# Nanobody mutations against a methyltransferase DNA-binding domain protein

A tryptophan in a loop near the target's C-terminus offers a broad aromatic face to a binder. The target is a Microbacteriaceae protein containing a methylated-DNA-[protein]-cysteine S-methyltransferase DNA-binding domain, and the binder is a 122-residue nanobody. All structures and binding effects here are computed, not measured.

Target sequence: MDSEPEGAPDFVTAVLTVVESIPPGRVMAYGDVAAVLGTRAARAVGTVMARYGSDTAWWRVVRSGGAPPIGHEDRARVEYEREGTPLVETPTGYRVDVRTARWSGPHAGAWTDEPAGP

Starting nanobody: DVQLVESGGGLVQPGGSLRLSCAASGFTLSTHDSGWFRQAPGKEREFIGAILRVGGMTFYAVSEKGRFTISRDNSKNTLYLQMNSLRPEDTAVYYCAAKEFYPHTLLQRVYWGQGTLVTVSS

Here is the predicted structure of the unmutated complex.
Amino acid sequence: MDSEPEGAPDFVTAVLTVVESIPPGRVMAYGDVAAVLGTRAARAVGTVMARYGSDTAWWRVVRSGGAPPIGHEDRARVEYEREGTPLVETPTGYRVDVRTARWSGPHAGAWTDEPAGP
Amino acid sequence: DVQLVESGGGLVQPGGSLRLSCAASGFTLSTHDSGWFRQAPGKEREFIGAILRVGGMTFYAVSEKGRFTISRDNSKNTLYLQMNSLRPEDTAVYYCAAKEFYPHTLLQRVYWGQGTLVTVSS
């Protein structure tokens, strides 16, 4: 049973819904999540994730440039390796390779006729 | 096998309404992002809107002006497009689509239906 956008969930619910929709092996930046929701408030997305995101795919939301969530780098890496998320090693740790792993969301540019891999 | 089959197209007068259906088989529609597109002769395929697999949240192209509503009935494995206040410029072949992601390869595959023709004309 589907509901209409009129009665859309509050901002917290909307953020968590988008995060749960990020496919395994893909990531979004905090600003990307905000953009999907029609806002520029990346910081507000970060606040929601910090307070309510622990039971979601929180590792799939990254900082600009692919940096993993602060303070959870080791935990996030376990999940990235499990999902095949491409990583780039750095002198101080690692980052997600966002050029390859970024999910563009549900909007028009995300619907390409690309071949499926096994 | 994965298949999407659109139906409900036809000839309708300006100002009329039409509901398109897209029956999915070979996969569970609610586990995929899905959506509607259209293509008028000589034009590129145009995004109408999508519905996310999680929470049923819908997104629409800015240009549609609230005349179209996407919904999904998970018990029937079917996606719908309700079109109201139809205009001659809505004449197009309408397609439904669903996305599958393959995490091992980071590839995606978009499954497309064959399309259903909507003609808006007096």

Numbering is sequential along each chain and follows no antibody scheme. The tryptophan is target W111, initially surrounded by nanobody F37, A97, K99 and V110. Each mutant is made from the running best nanobody and compared with it.

## F59→M

Can methionine stand in for this CDR2 phenylalanine?

Prediction: The modelled interaction gets weaker, so F59 stays. Its ring rests against target V36, P106 and H107, whereas the mutant has no reliable placement. A flat, rigid ring probably suits this patch better than a flexible chain.

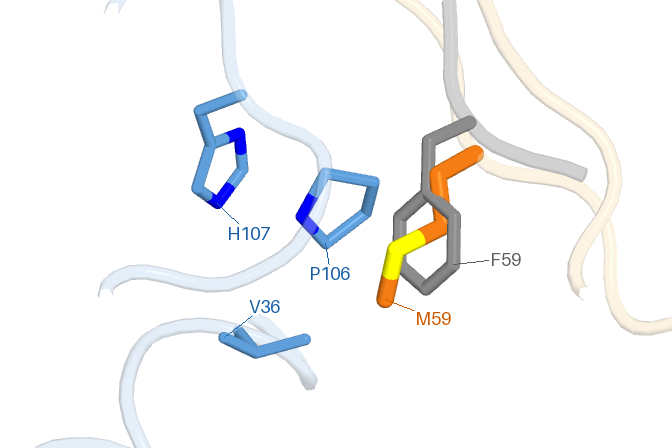
F59→M, with the old side chain in gray, the new one in orange and target V36, P106 and H107 in blue. These views use one predicted model apiece and draw its polar contacts as dashes; a bond that most other predictions lack is treated as absent in the text.

## S34→M

What does a longer, nonpolar side chain do at this CDR1 position?

Prediction: Predicted binding is stronger, and M34 is carried forward. Like serine, it only grazes target W111. The gains appear in CDR3, where L107 meets target P115 and Q108 hydrogen-bonds to the backbone of target T112 and E114, suggesting an indirect effect.

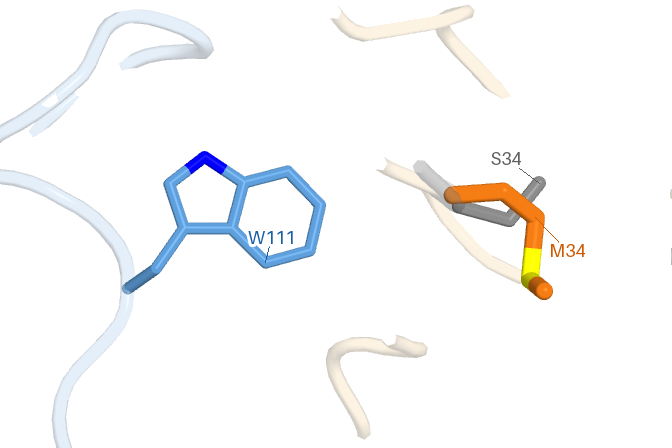
S34→M beside target W111.

## L106→F

How does an aromatic ring compare with leucine here in CDR3?

Prediction: This mutant is expected to be a much weaker binder. L106 lies against target P86, and its backbone hydrogen-bonds to target R26. Phenylalanine merely leans on R26, while nanobody H104 and Q108 lose contact with target E83 and E114, respectively. The ring's bulk may displace the loop.

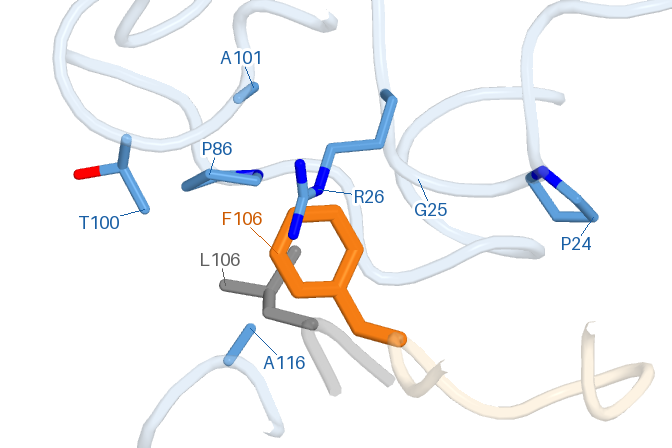
L106→F among target G25, R26, P86 and T100.

## L107→G

What happens when the next CDR3 leucine loses its side chain?

Prediction: Predicted binding is weaker. Leucine sits against target P115, while glycine only brushes target E114, P115 and A116. Lost nonpolar contact and a looser loop could both contribute.

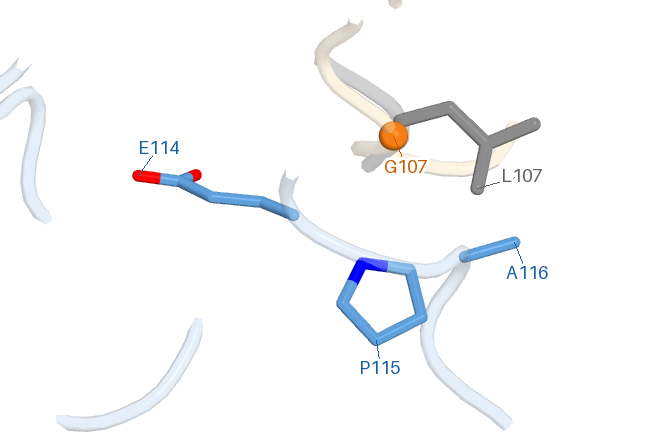
L107→G near target E114, P115 and A116.

## V110→W

How does tryptophan fare near the end of CDR3?

Prediction: The modelled interaction gets far weaker. Valine fits against target W111 and T112, with its backbone hydrogen-bonded to target D113. The mutant cannot be placed with confidence, perhaps because tryptophan is too large for that space.

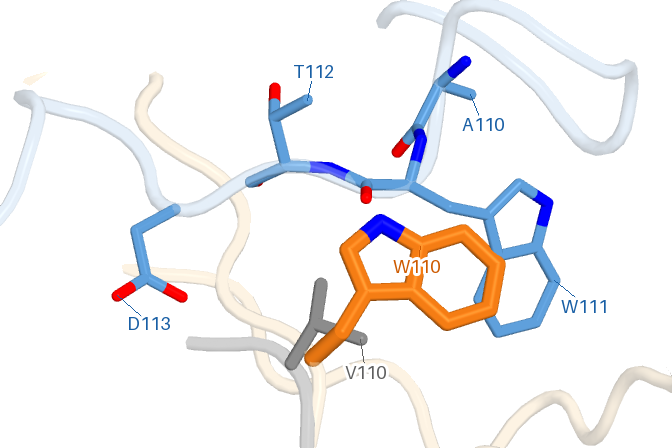
V110→W, laid onto the earlier pose, with target W111, T112 and D113.

## R53→W

What if this CDR2 arginine becomes tryptophan?

Prediction: The mutant is expected to be a weaker binder. Arginine contacts target S21 and hydrogen-bonds to its backbone, while tryptophan hardly reaches target E20 and S21. Nanobody F101 also shifts from target W103 to P24 and R26, and nanobody F59 leaves target H107. Arginine's bond may help align the wider interface.

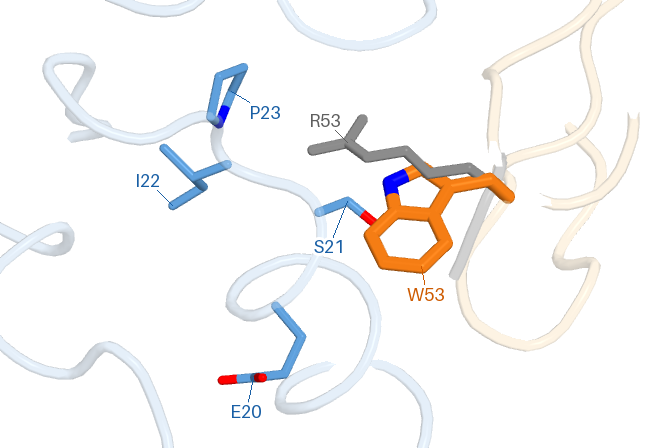
R53→W beside target E20, S21, I22 and P23.

## D33→P

Does proline suit this CDR1 position?

Prediction: Predicted binding is much weaker, with no dependable binding arrangement. Aspartate only skims target W103 and W111, so direct contacts do not explain the loss. Proline may distort the nanobody's backbone.

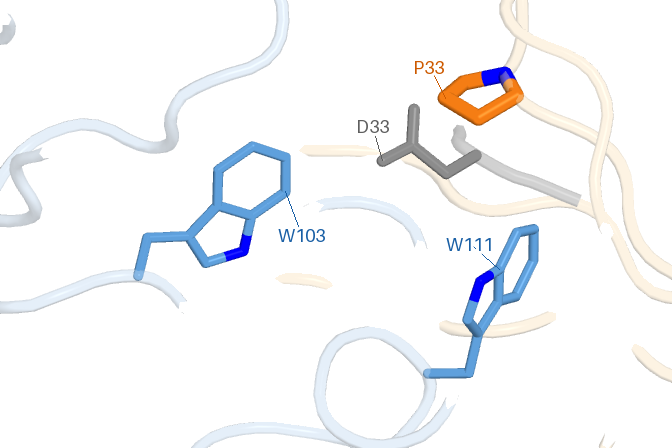
D33→P near target W103 and W111.

## V54→H + A97→M

What comes of enlarging small side chains in both CDR2 and CDR3?

Prediction: The modelled interaction gets far weaker, and the complex becomes uncertain. V54 lies on the target helix at T17, E20 and S21, and A97 lies against target W111. Crowding is plausible at either site, but neither mutation can be singled out.

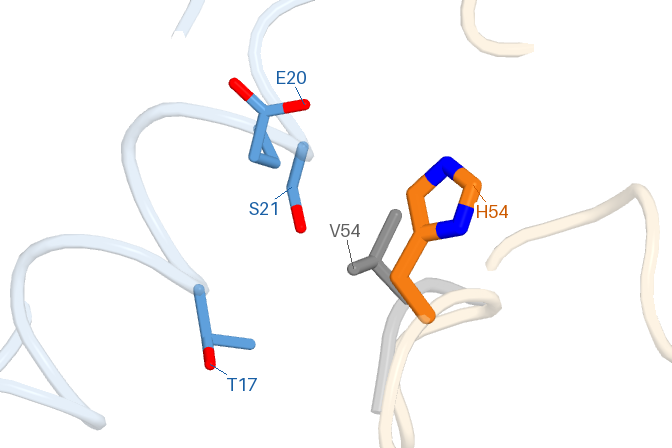
V54→H, overlaid on the earlier pose, with target T17, E20 and S21.

## G35→R + G55→L

What if glycines in CDR1 and CDR2 become arginine and leucine?

Prediction: This pair is expected to give a much weaker binder. G35 makes only slight contact with target W111, as does G55 with target T17, and the mutant finds no convincing fit. A bulky, charged group near W111 may be costly, though leucine could also be responsible.

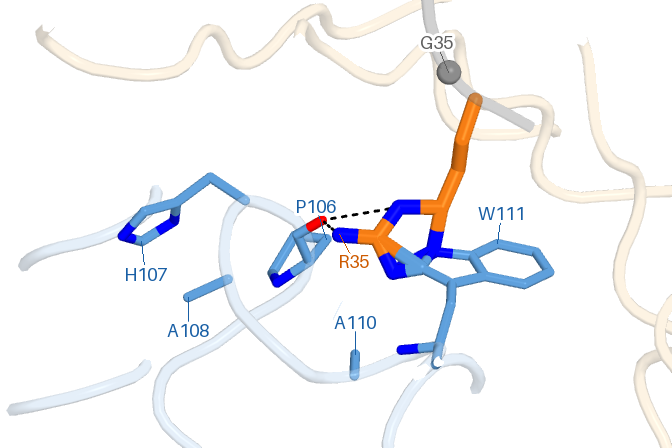
G35→R with target P106, H107, A108, A110 and W111.

## G55→N + L106→Q

How do amide side chains fare in CDR2 and CDR3?

Prediction: Predicted binding is stronger, and both mutations join M34 in the running best. Where glycine scarcely met target T17, N55 rests on it and forms a hydrogen bond. Q106 keeps leucine's contact with target P86 and the backbone bond to target R26, adding side-chain bonds to R26 and the backbone of target G25 and G84. Both amides appear to find polar partners, but their separate contributions are unknown.

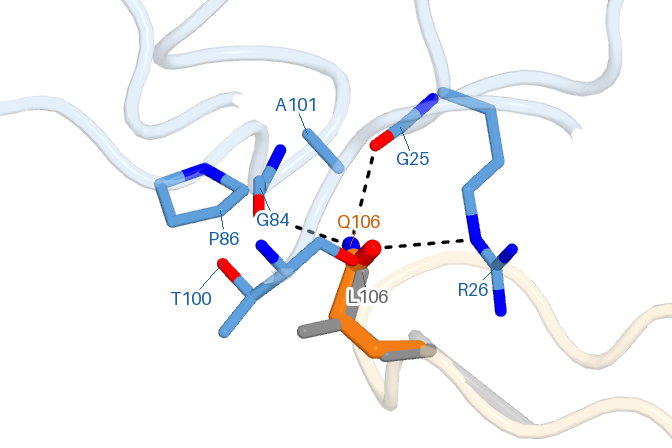
L106→Q among target G25, R26, G84 and P86.

## F59→M + V110→N

What happens when methionine in CDR2 is paired with asparagine in CDR3?

Prediction: The modelled interaction gets much weaker, and no trustworthy arrangement emerges. The pair removes the ring from target V36, P106 and H107 and replaces the valine on target W111 and T112 with a polar residue. F59→M was unfavorable alone in an earlier design, and asparagine may add to that cost.

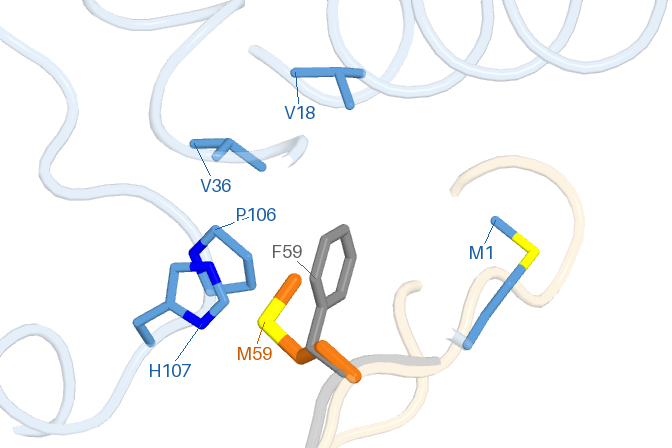
F59→M, placed on the earlier pose, near target V36, P106 and H107.

## T58→F + H104→I

Do nonpolar residues suit these CDR2 and CDR3 positions?

Prediction: Predicted binding is far weaker, with the nanobody's position unresolved. T58 has no consistent target contact, but H104 rests on target E83 and hydrogen-bonds to the backbone of target R82 and E83. Isoleucine's side chain cannot make those bonds, although the phenylalanine may matter too.

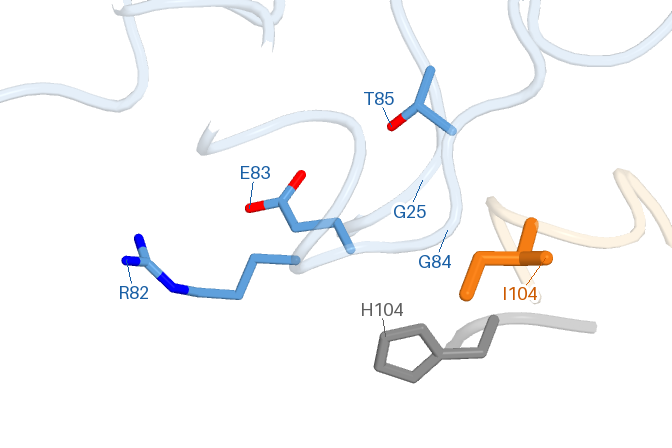
H104→I, laid onto the earlier pose, with target R82, E83 and G84.

## F59→Y

What does adding a hydroxyl to this CDR2 ring do?

Prediction: The mutant is expected to be a far weaker binder, and it lacks a reliable fit. The patch of target V36, P106 and H107 that holds phenylalanine may offer the hydroxyl neither room nor a partner. Together with the methionine result, this suggests a preference for an unsubstituted ring.

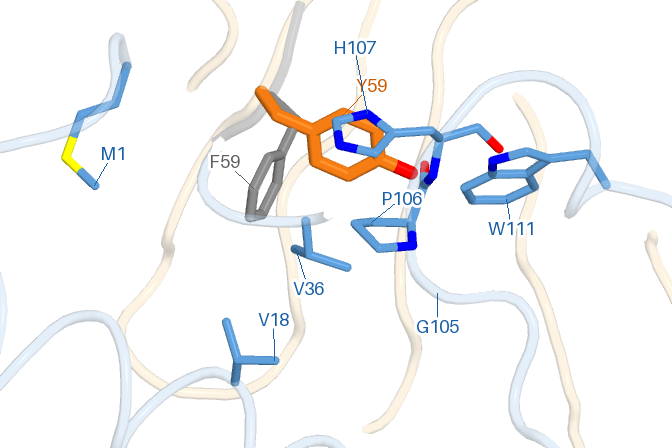
F59→Y, overlaid on the earlier pose, near target V36, P106 and H107.

## V54→S

Can a small polar residue replace this CDR2 valine?

Prediction: The modelled interaction gets much weaker, leaving no clear binding mode. Valine covers target T17, E20 and S21, and serine probably offers too little nonpolar surface to sit snugly on that helix.

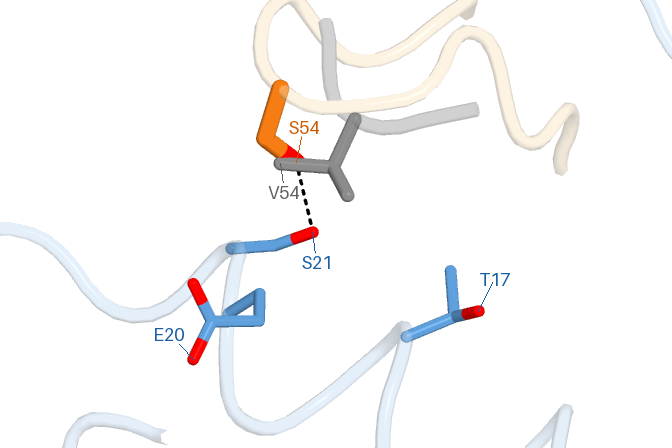
V54→S beside target T17, E20 and S21.

## M57→G

What follows from trimming this CDR2 methionine to glycine?

Prediction: Predicted binding is much weaker, and the mutant's placement is uncertain. Methionine reaches target A14 and T17 on the same helix. Glycine cannot supply that packing and may also loosen CDR2.

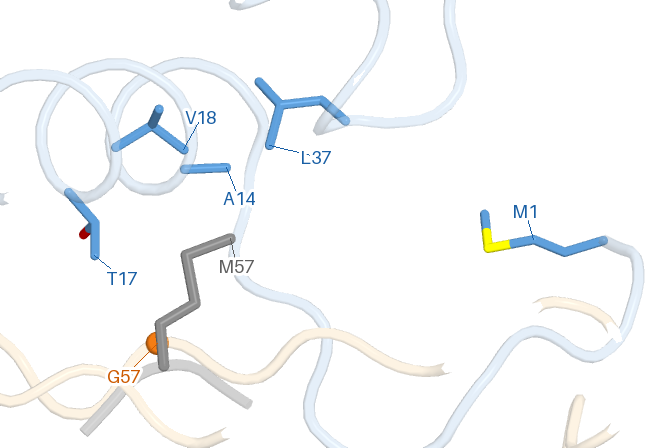
M57→G near target A14, T17, V18 and L37.

## F101→L + L107→D

How does CDR3 respond to losing a ring and gaining a negative charge?

Prediction: This mutant is expected to be a much weaker binder, with no well-defined complex. F101 contacts target P23 and W103, and L107 contacts target P115. Leucine lacks an aromatic face and aspartate is a poor partner for proline, so either mutation could contribute.

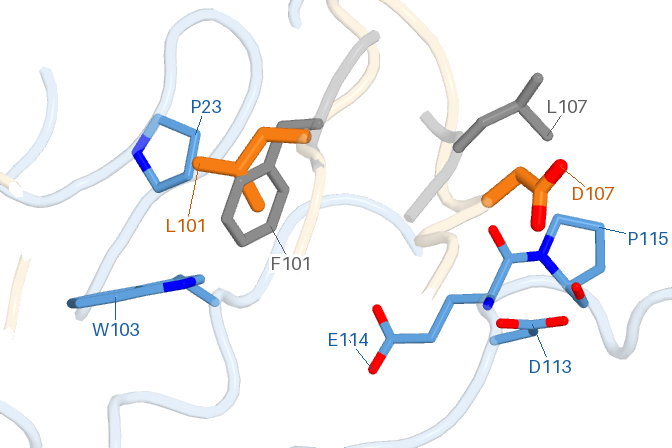
F101→L + L107→D, placed on the earlier pose, with target P23, W103 and P115.

## F101→Y

What does adding a hydroxyl to this CDR3 ring do?

Prediction: The modelled interaction gets stronger, and Y101 enters the running best. Tyrosine preserves the packing against target P23 and W103 and adds a hydrogen bond to W103, a likely source of the gain. Meanwhile nanobody Q106 settles against target R26, and nanobody H104 loses its bond to the backbone of target E83.

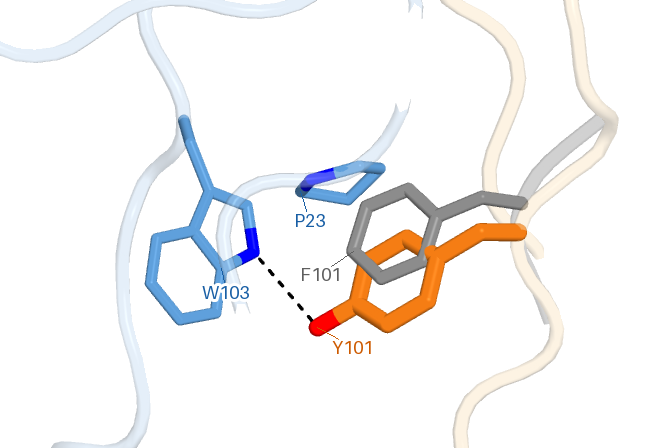
F101→Y with target P23 and W103.

## D33→F + G35→L

How do larger, nonpolar side chains fare in CDR1?

Prediction: Predicted binding is far weaker, and no credible fit appears. D33 lightly touches target W103 and W111, and G35 grazes W111. The replacements may crowd these tryptophans or disturb the nanobody's fold, but their effects cannot be separated.

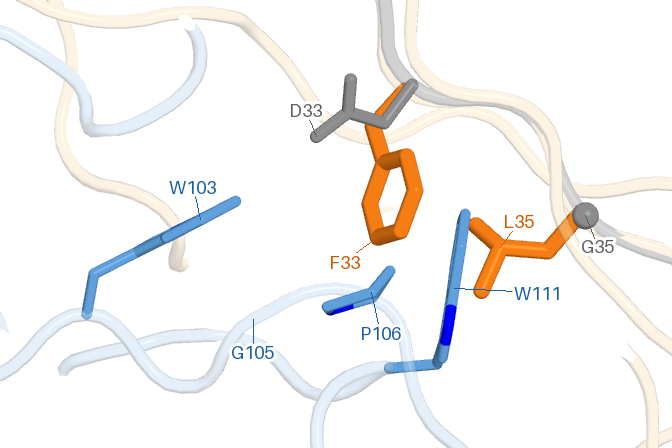
D33→F + G35→L, laid onto the earlier pose, near target W103 and W111.

## A98→G + T105→L

What if one CDR3 residue shrinks while another grows?

Prediction: The modelled interaction gets weaker. Position 98 stays in faint contact with target W111, while L105 loses threonine's light touch on target P24, G25 and E83. Nanobody P103 gains contact with P24, but nanobody H104 loses its hydrogen bond to target R82, and Q106 its bonds to target G25 and R26. The pair may reshape CDR3.

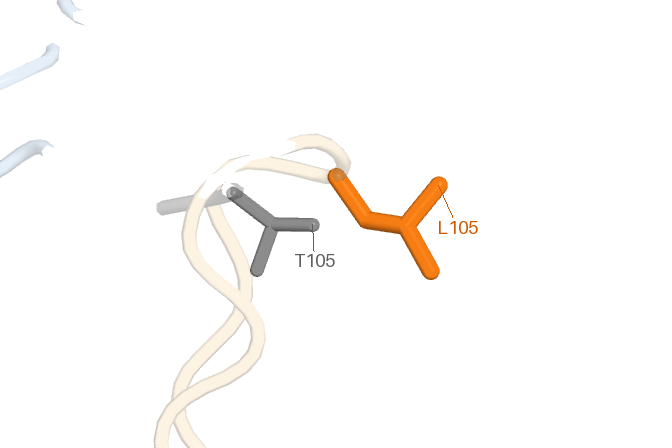
T105→L, with no target residue close enough to be drawn.

## The overall best and what the target wants

The best design of the series carries S34→M + G55→N + F101→Y + L106→Q. Its predicted binding is much stronger than the starting nanobody's, and its interface is modelled with confidence.

Final nanobody: DVQLVESGGGLVQPGGSLRLSCAASGFTLSTHDMGWFRQAPGKEREFIGAILRVNGMTFYAVSEKGRFTISRDNSKNTLYLQMNSLRPEDTAVYYCAAKEYYPHTQLQRVYWGQGTLVTVSS

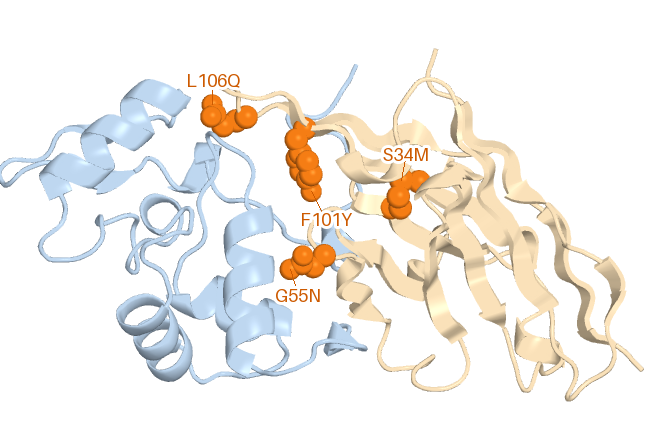
The final complex, with the target in pale blue, the nanobody in pale orange and the side chains that differ from the start as orange spheres.

The predictions favor a binder that encloses target W111, here with F37, F47, A97, K99 and a compact V110. Further along that target loop, nanobody Q108 and R109 supply hydrogen bonds, and nonpolar L107 covers target P115. Methionine is favored at nanobody position 34, apparently indirectly.

In CDR2, the predictions favor nonpolar V54 and M57 on the target helix, with R53 and N55 hydrogen-bonding to target S21 and T17, respectively. Position 59 prefers phenylalanine to methionine or tyrosine. In CDR3, position 101 prefers tyrosine, which can both stack against target W103 and hydrogen-bond to it, while polar H104 and Q106 engage the target backbone.

The predictions argue against bulky aromatics at nanobody positions 53, 106 and 110, proline at 33, and trimmed side chains at 54, 57 and 107. Larger residues at 35 and 97 also look risky, though they appear only in paired mutations.